Nanobody design against an Actinomycetota acylphosphatase

The nanobody covered a largely nonpolar surface formed by two helices of the acylphosphatase, rich in alanine and edged by aspartate and arginine side chains. All structures and outcomes here were computed, and none was checked by experiment.

Target sequence: MSAVVRVHVLVSGHVQGVGYRWFVRGLADAAGLAGSARNLPDGRVEVELEGPADDVRAVVAALEGPRAPGAVTGVTREERPVQGGRGFTTG

Starting nanobody: QVQLVESGGGLVRTGGSLRLSCAASGSISNIFFAKWYRQAPGLQREWIATIFFDGIARYASSVEGRFTGSRENEETVYLYLNNLEPEDTAVYYCEVWIFKTGESYWGQGTQVTVSS

Backbone model:
Amino acid sequence: MSAVVRVHVLVSGHVQGVGYRWFVRGLADAAGLAGSARNLPDGRVEVELEGPADDVRAVVAALEGPRAPGAVTGVTREERPVQGGRGFTTG
Amino acid sequence: QVQLVESGGGLVRTGGSLRLSCAASGSISNIFFAKWYRQAPGLQREWIATIFFDGIARYASSVEGRFTGSRENEETVYLYLNNLEPEDTAVYYCEVWIFKTGESYWGQGTQVTVSS
Repeated sequence: MSAVVRVHVLVSGHVQGVGYRWFVRGLADAAGLAGSARNLPDGRVEVELEGPADDVRAVVAALEGPRAPGAVTGVTREERPVQGGRGFTTG
Repeated sequence: QVQLVESGGGLVRTGGSLRLSCAASGSISNIFFAKWYRQAPGLQREWIATIFFDGIARYASSVEGRFTGSRENEETVYLYLNNLEPEDTAVYYCEVWIFKTGESYWGQGTQVTVSS
């Protein structure tokens, strides 16, 4: 019964070209979250996740955990307004 | 290959308790989540609990305060059912999602029957 939240996450490290966006999509789909993951020109991955707060928290925790592909060196997060979207996309 | 073993169902009186377990075996080591569902005859399957890899749990309002999920290790998840009522009679299912495979796996279900 968690409140719906939306978070914006920037992931730094060796995270492009290693399957990171597919990993994020897999977690988001499994948790039923809306959002996106896309590669940024500066080498980071930008992730947005929307859904129940506890589910979002769990996915964010996994994004920087030892199961993530590549080598995460930093994660920053910021809350954003809820958008009400469905589905998860990668780009 | 991942194999799920569900157990702990049975017949109990109103007010009784049961402990359900869901154990994954085979080549897995890491569960992202375990979810518990139940399905009473003639009704749709109902989500009742999620236990995440870090131990945080979430519950449906219909069972919150009476049911408690816990995680013993990376391969076993429990669901404690307390203060059971006849309306809790259902087949209980677990779904686990495993980091290594990126897939969900389901048990075959365990019957819980609560008598008046």

Residues are numbered sequentially along each chain, without an antibody numbering scheme. One target helix contributed Phe23, Gly26, Leu27 and Ala30, the other ran through Asp54 to Ala62, and Arg67 lay in a loop beyond it. Swaps always refer to the binder, and each variant was compared with its parent, the best design up to that point.

1. Y59P was expected to hurt. Binder Tyr59, in CDR2, had only grazed target Met1, and the proline variant could not be placed on the target with confidence. So faint a contact hardly explains the loss, but proline may have disturbed the local backbone.

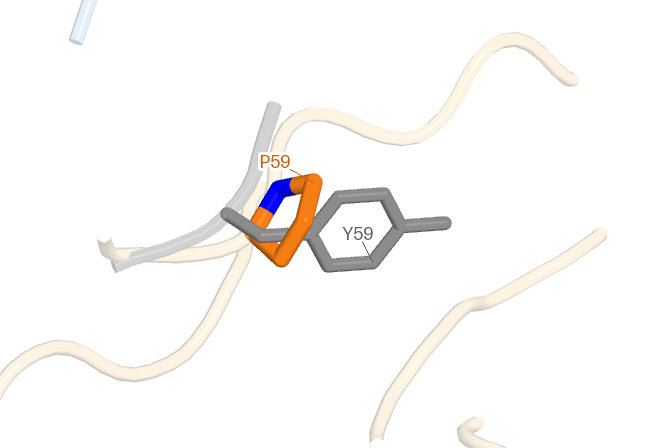
Y59P overlaid on the parent's pose, with the old side chain gray and the new one orange; target residues, blue in these close-ups, are too distant to appear. Only one of the repeated predictions is pictured each time, with dashes for its possible hydrogen bonds; some don't hold up in repeat predictions, and the text doesn't count them.

2. D54F/I56V decreased predicted affinity. In CDR2, Asp54 had brushed target Arg57, while Ile56 had packed against it. No reliable pose emerged. Trading a charge for an exposed ring, or shortening the isoleucine, could have been responsible.

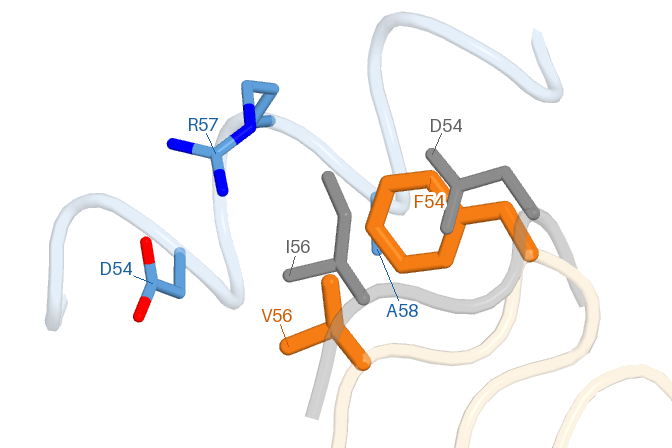
D54F/I56V beside target Asp54, Arg57 and Ala58.

3. With F33L/F52L, predicted affinity decreased sharply. Phe33 in CDR1 had rested on target Ala30, and Phe52 in CDR2 on target Asp55 and Ala58. Leucine kept both positions hydrophobic but removed their flat rings. The binding mode became uncertain, and the loss could not be assigned to either swap.

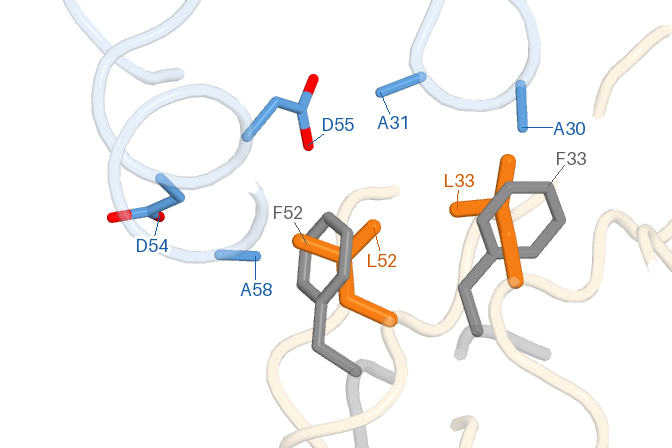
F33L/F52L with target Ala30, Ala31, Asp55 and Ala58.

4. R58G/F99L was expected to hurt badly. Arg58 in CDR2 had packed on target Asp54 and formed a salt bridge with Asp55, while Phe99 in CDR3 had reached target Phe23, Leu27, Ala62 and Arg67. The variant had no dependable pose. Glycine cannot supply the charge pair and leucine offers less surface than phenylalanine, so either could have mattered.

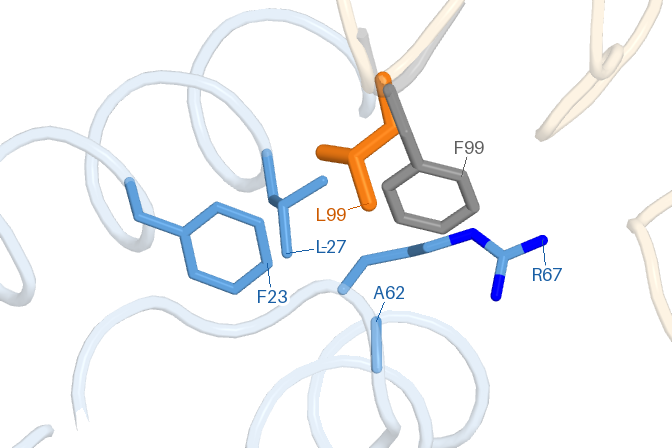
F99L overlaid on the parent's pose, near target Phe23, Leu27, Ala62 and Arg67.

5. F32L alone caused a large decrease in predicted affinity. Phe32 in CDR1 had bridged the helices, touching target Leu27 on one and Ala58 and Val59 on the other. With leucine, the complex could not be modelled confidently. This suggests that the site needed the reach or shape of the ring as well as its hydrophobicity.

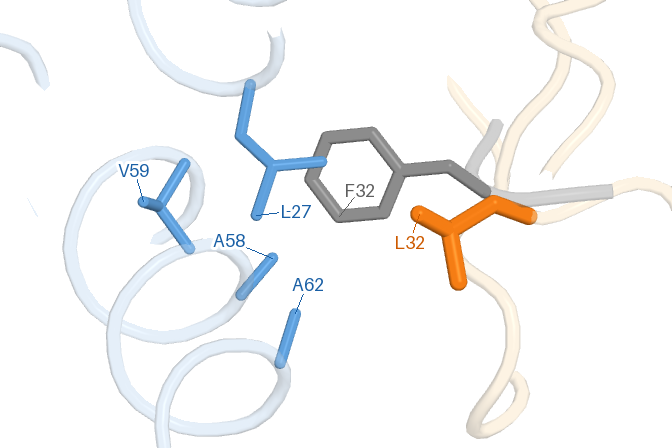
F32L overlaid on the parent's pose, among target Leu27, Ala58, Val59 and Ala62.

6. Predicted affinity decreased steeply with F33W/F53V. Phe33 had covered target Ala30, and Phe53 in CDR2 had lain across target Ala58, Ala61 and Ala62. No trustworthy pose was found. Tryptophan may have been too bulky, or valine too short to cover the alanines.

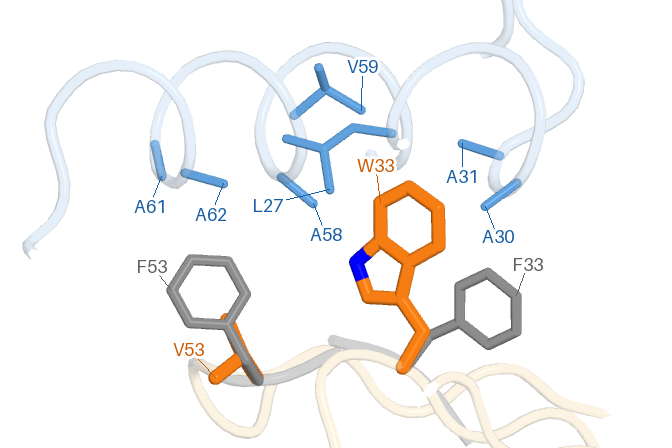
F33W/F53V overlaid on the parent's pose, near target Ala30, Ala58, Ala61 and Ala62.

7. F52Y/W97Y was expected to help greatly and became the parent. Tyr52 kept the packing on target Asp55 and Ala58 and added a hydrogen bond to Asp55, whose carboxylate suits a hydroxyl donor. In CDR3, Tyr97 covered target Gly26, Leu27 and Ala30, as tryptophan had. Elsewhere, binder Lys35 gained a hydrogen bond to the backbone of target Ala30, and Phe53 lost contact with target Ala58. The new polar bonds plausibly contributed, but neither swap was tested alone.

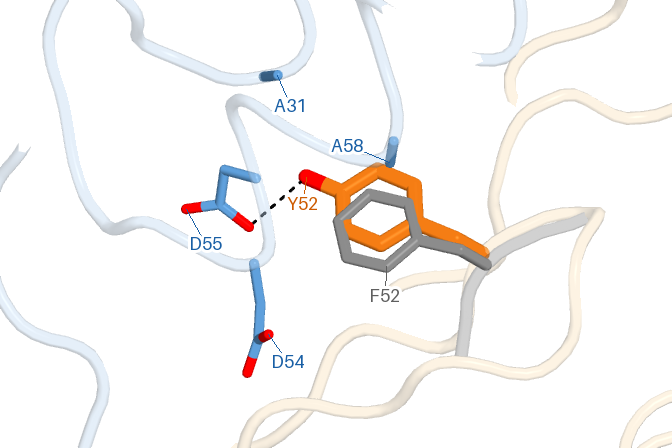
F52Y with target Ala31, Asp54, Asp55 and Ala58.

8. D54L/I56T was expected to hurt considerably. Binder Asp54 had lightly touched target Arg57 and Ala61, and Ile56 had packed on target Asp54 and Arg57. The variant's placement was unreliable. As in variant 2, a hydrophobe at 54 came with a smaller residue at 56, so their effects remained entangled.

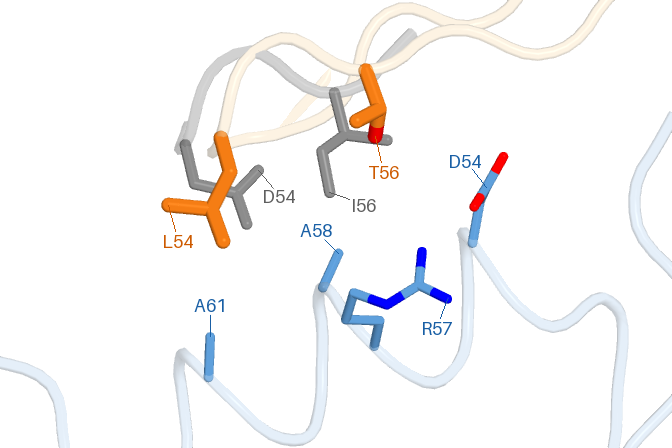
D54L/I56T near target Asp54, Arg57, Ala58 and Ala61.

9. F32L/F53L produced a large decrease in predicted affinity. In this parent, Phe32 touched target Leu27, Ala58, Val59 and Ala62, and Phe53 covered Ala61 and Ala62. Removing both rings left no convincing pose. F32L had already been damaging alone, so this said little about leucine at 53.

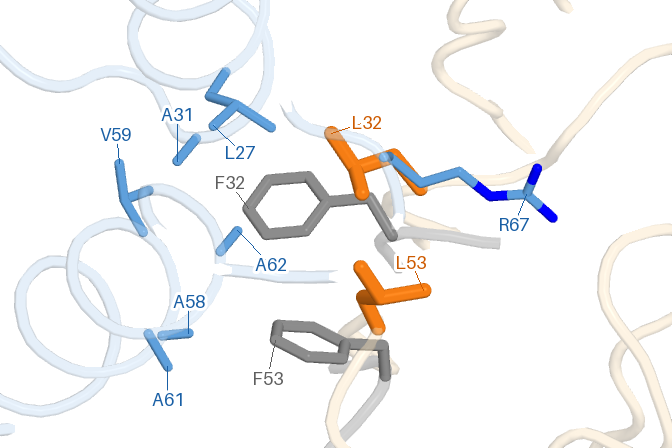
F32L/F53L among target Leu27, Ala58, Val59, Ala61 and Ala62.

10. For F53W, predicted affinity decreased greatly. Tryptophan packed on target Ala61 and Ala62 just as phenylalanine had, and even added a hydrogen bond to the backbone of target Ala58. These contacts do not explain the loss, although the larger ring may have fitted the shallow surface less well.

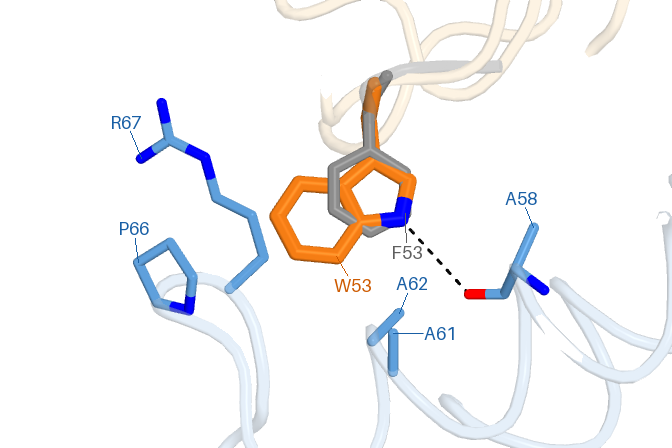
F53W with target Ala58, Ala61, Ala62, Pro66 and Arg67.

11. Y52F/F99I was expected to hurt severely, and its pose was uncertain. Reverting Tyr52 removed the hydroxyl that had bonded to target Asp55. Isoleucine replaced the Phe99 ring that had spanned target Phe23, Leu27, Ala62 and Arg67. The starting design had held a pose with Phe52, which casts some suspicion on F99I, though position 97 also differed there.

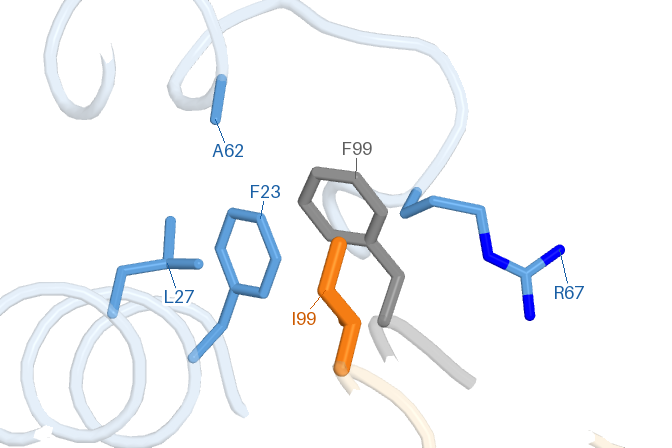
F99I beside target Phe23, Leu27, Ala62 and Arg67.

12. F33T/F99T decreased predicted affinity. Thr33 only skimmed target Ala30, where phenylalanine had packed, and Thr99 kept target Phe23 and Arg67 but lost Leu27 and Ala62. Binder Asn30 lost its hydrogen bond to target Arg67, Phe32 left Ala58, and Tyr97 left Leu27. In exchange, binder Glu74 formed a salt bridge with target Arg67, Phe32 reached Ala30, and Tyr52 reached Ala31. These gains apparently did not offset the thinner nonpolar packing.

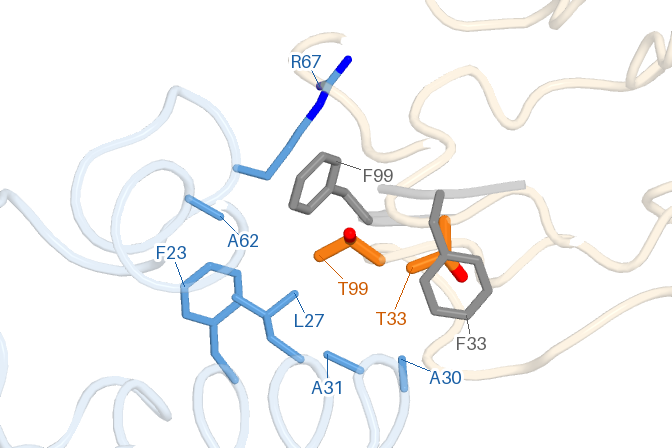
F33T/F99T with target Phe23, Leu27, Ala30, Ala62 and Arg67.

13. A large decrease in predicted affinity followed F32M/Y52K. Flexible chains replaced the Phe32 ring between the helices and the Tyr52 ring on target Asp55 and Ala58. Lysine could in principle pair with the aspartate, but the variant had no credible pose. The result was consistent with a need for rings here, without showing which mattered more.

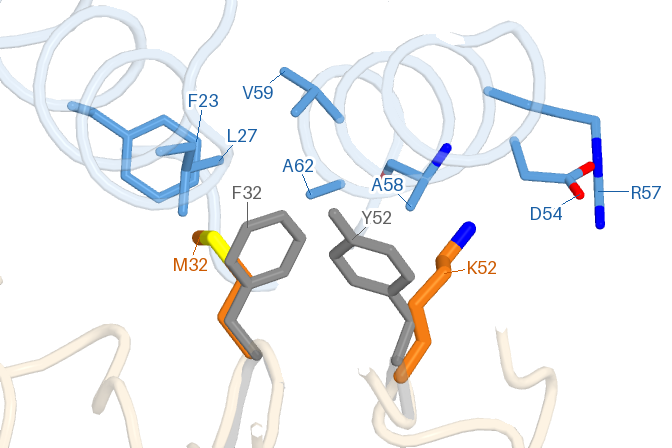
F32M/Y52K overlaid on the parent's pose, near target Leu27, Asp54, Ala58, Val59 and Ala62.

14. D54N increased predicted affinity and was carried forward. Binder Asp54 had grazed target Arg57 and Ala61, whereas Asn54 grazed Ala58 and Ala61. Binder Ile56 gained packing on target Ala58 as Phe32 lost it. These small shifts offer no clear explanation. Removing a negative charge near target Asp54 and Asp55 while staying small and polar may have helped.

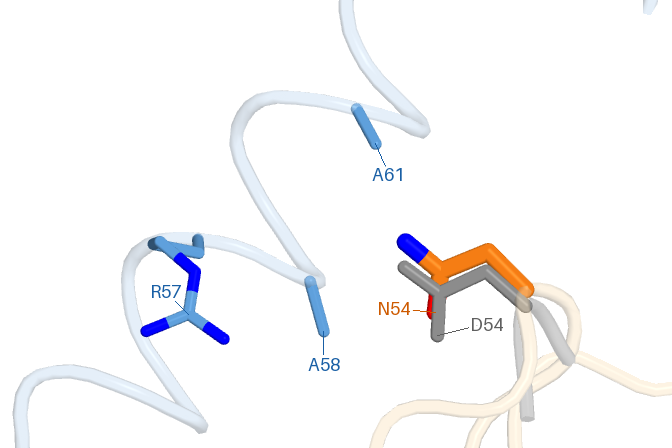
D54N near target Arg57, Ala58 and Ala61.

15. A57R left predicted affinity essentially unchanged, and the parent was kept. This CDR2 position made only glancing contact with target Asp54, whether it held alanine or arginine, although binder Phe32 regained target Ala58. No salt bridge formed, which probably explains why the added charge brought no benefit.

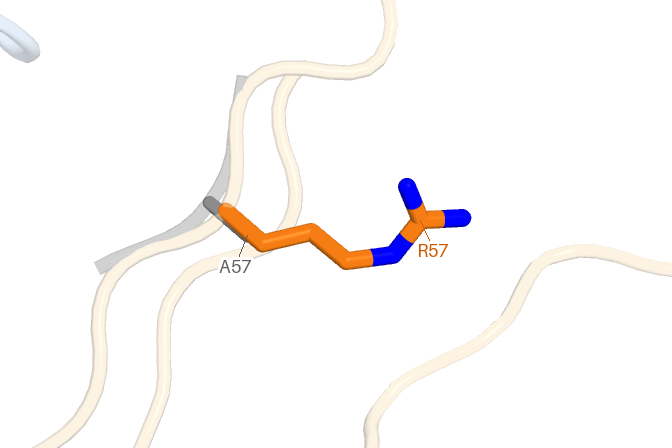
A57R, with no target residue near enough to be drawn.

16. N30D/F33L was expected to help and was kept. In CDR1, Asp30 turned the hydrogen bond from Asn30 to target Arg67 into a salt bridge, and Leu33 packed on target Ala31 as well as Ala30. Binder Tyr52 also reached target Ala31, while framework Arg71 came close to target Arg67, a potentially repulsive pairing. Either swap could have supplied the gain. Leucine was evidently acceptable at 33, which points toward F52L as the problem in variant 3, though the parents differed.

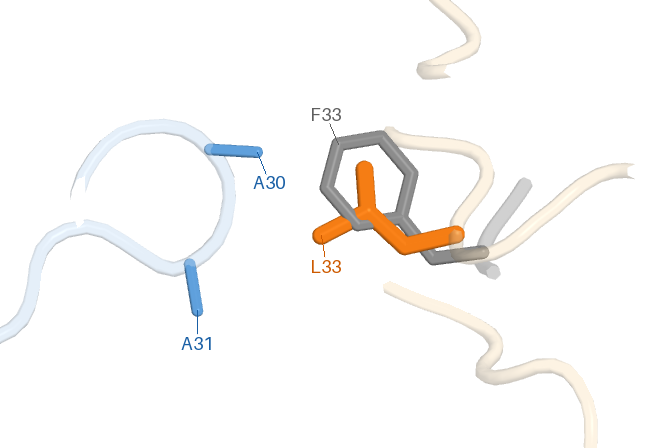
F33L against target Ala30 and Ala31.

Variant 16 was the best design overall. It combined F52Y/W97Y, D54N and N30D/F33L, had a confidently modelled interface, and showed a large increase in predicted affinity over the start.

Final nanobody: QVQLVESGGGLVRTGGSLRLSCAASGSISDIFLAKWYRQAPGLQREWIATIYFNGIARYASSVEGRFTGSRENEETVYLYLNNLEPEDTAVYYCEVYIFKTGESYWGQGTQVTVSS

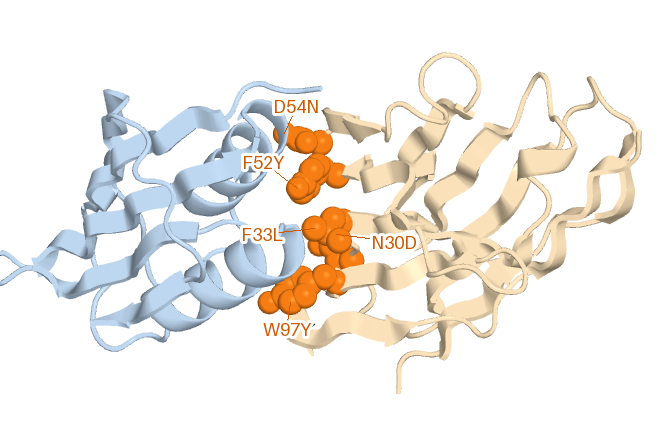
The final complex, with the target pale blue, the binder pale orange and side chains that differ from the start shown as orange spheres.

The predictions favored a binder that laid medium-sized aromatic rings over the two helices. Phe32 against target Leu27 and Val59, and Phe53 over target Ala61 and Ala62, had the clearest support, since a single swap at either was costly. Binder Tyr97 covered target Gly26, Leu27 and Ala30, and Phe99 spanned Phe23, Leu27, Ala62 and Arg67. Leucine sufficed at binder position 33, and Ile56 packed along target Asp54, Arg57 and Ala58.

Around this core, the favored design matched the target's polar groups: Tyr52 and Arg58 met target Asp55, Asp30 met target Arg67, and Lys35 bonded to the backbone of target Ala30. Neutral asparagine was preferred to aspartate at binder position 54, while arginine at 57 added nothing.

The predictions argued against leucine at binder position 32, tryptophan at 53 and proline at 59. Losing the ring at 52 or 99, removing Arg58, shrinking Ile56 or putting a large hydrophobe at 54 also looked unfavorable, though each was seen only alongside another swap.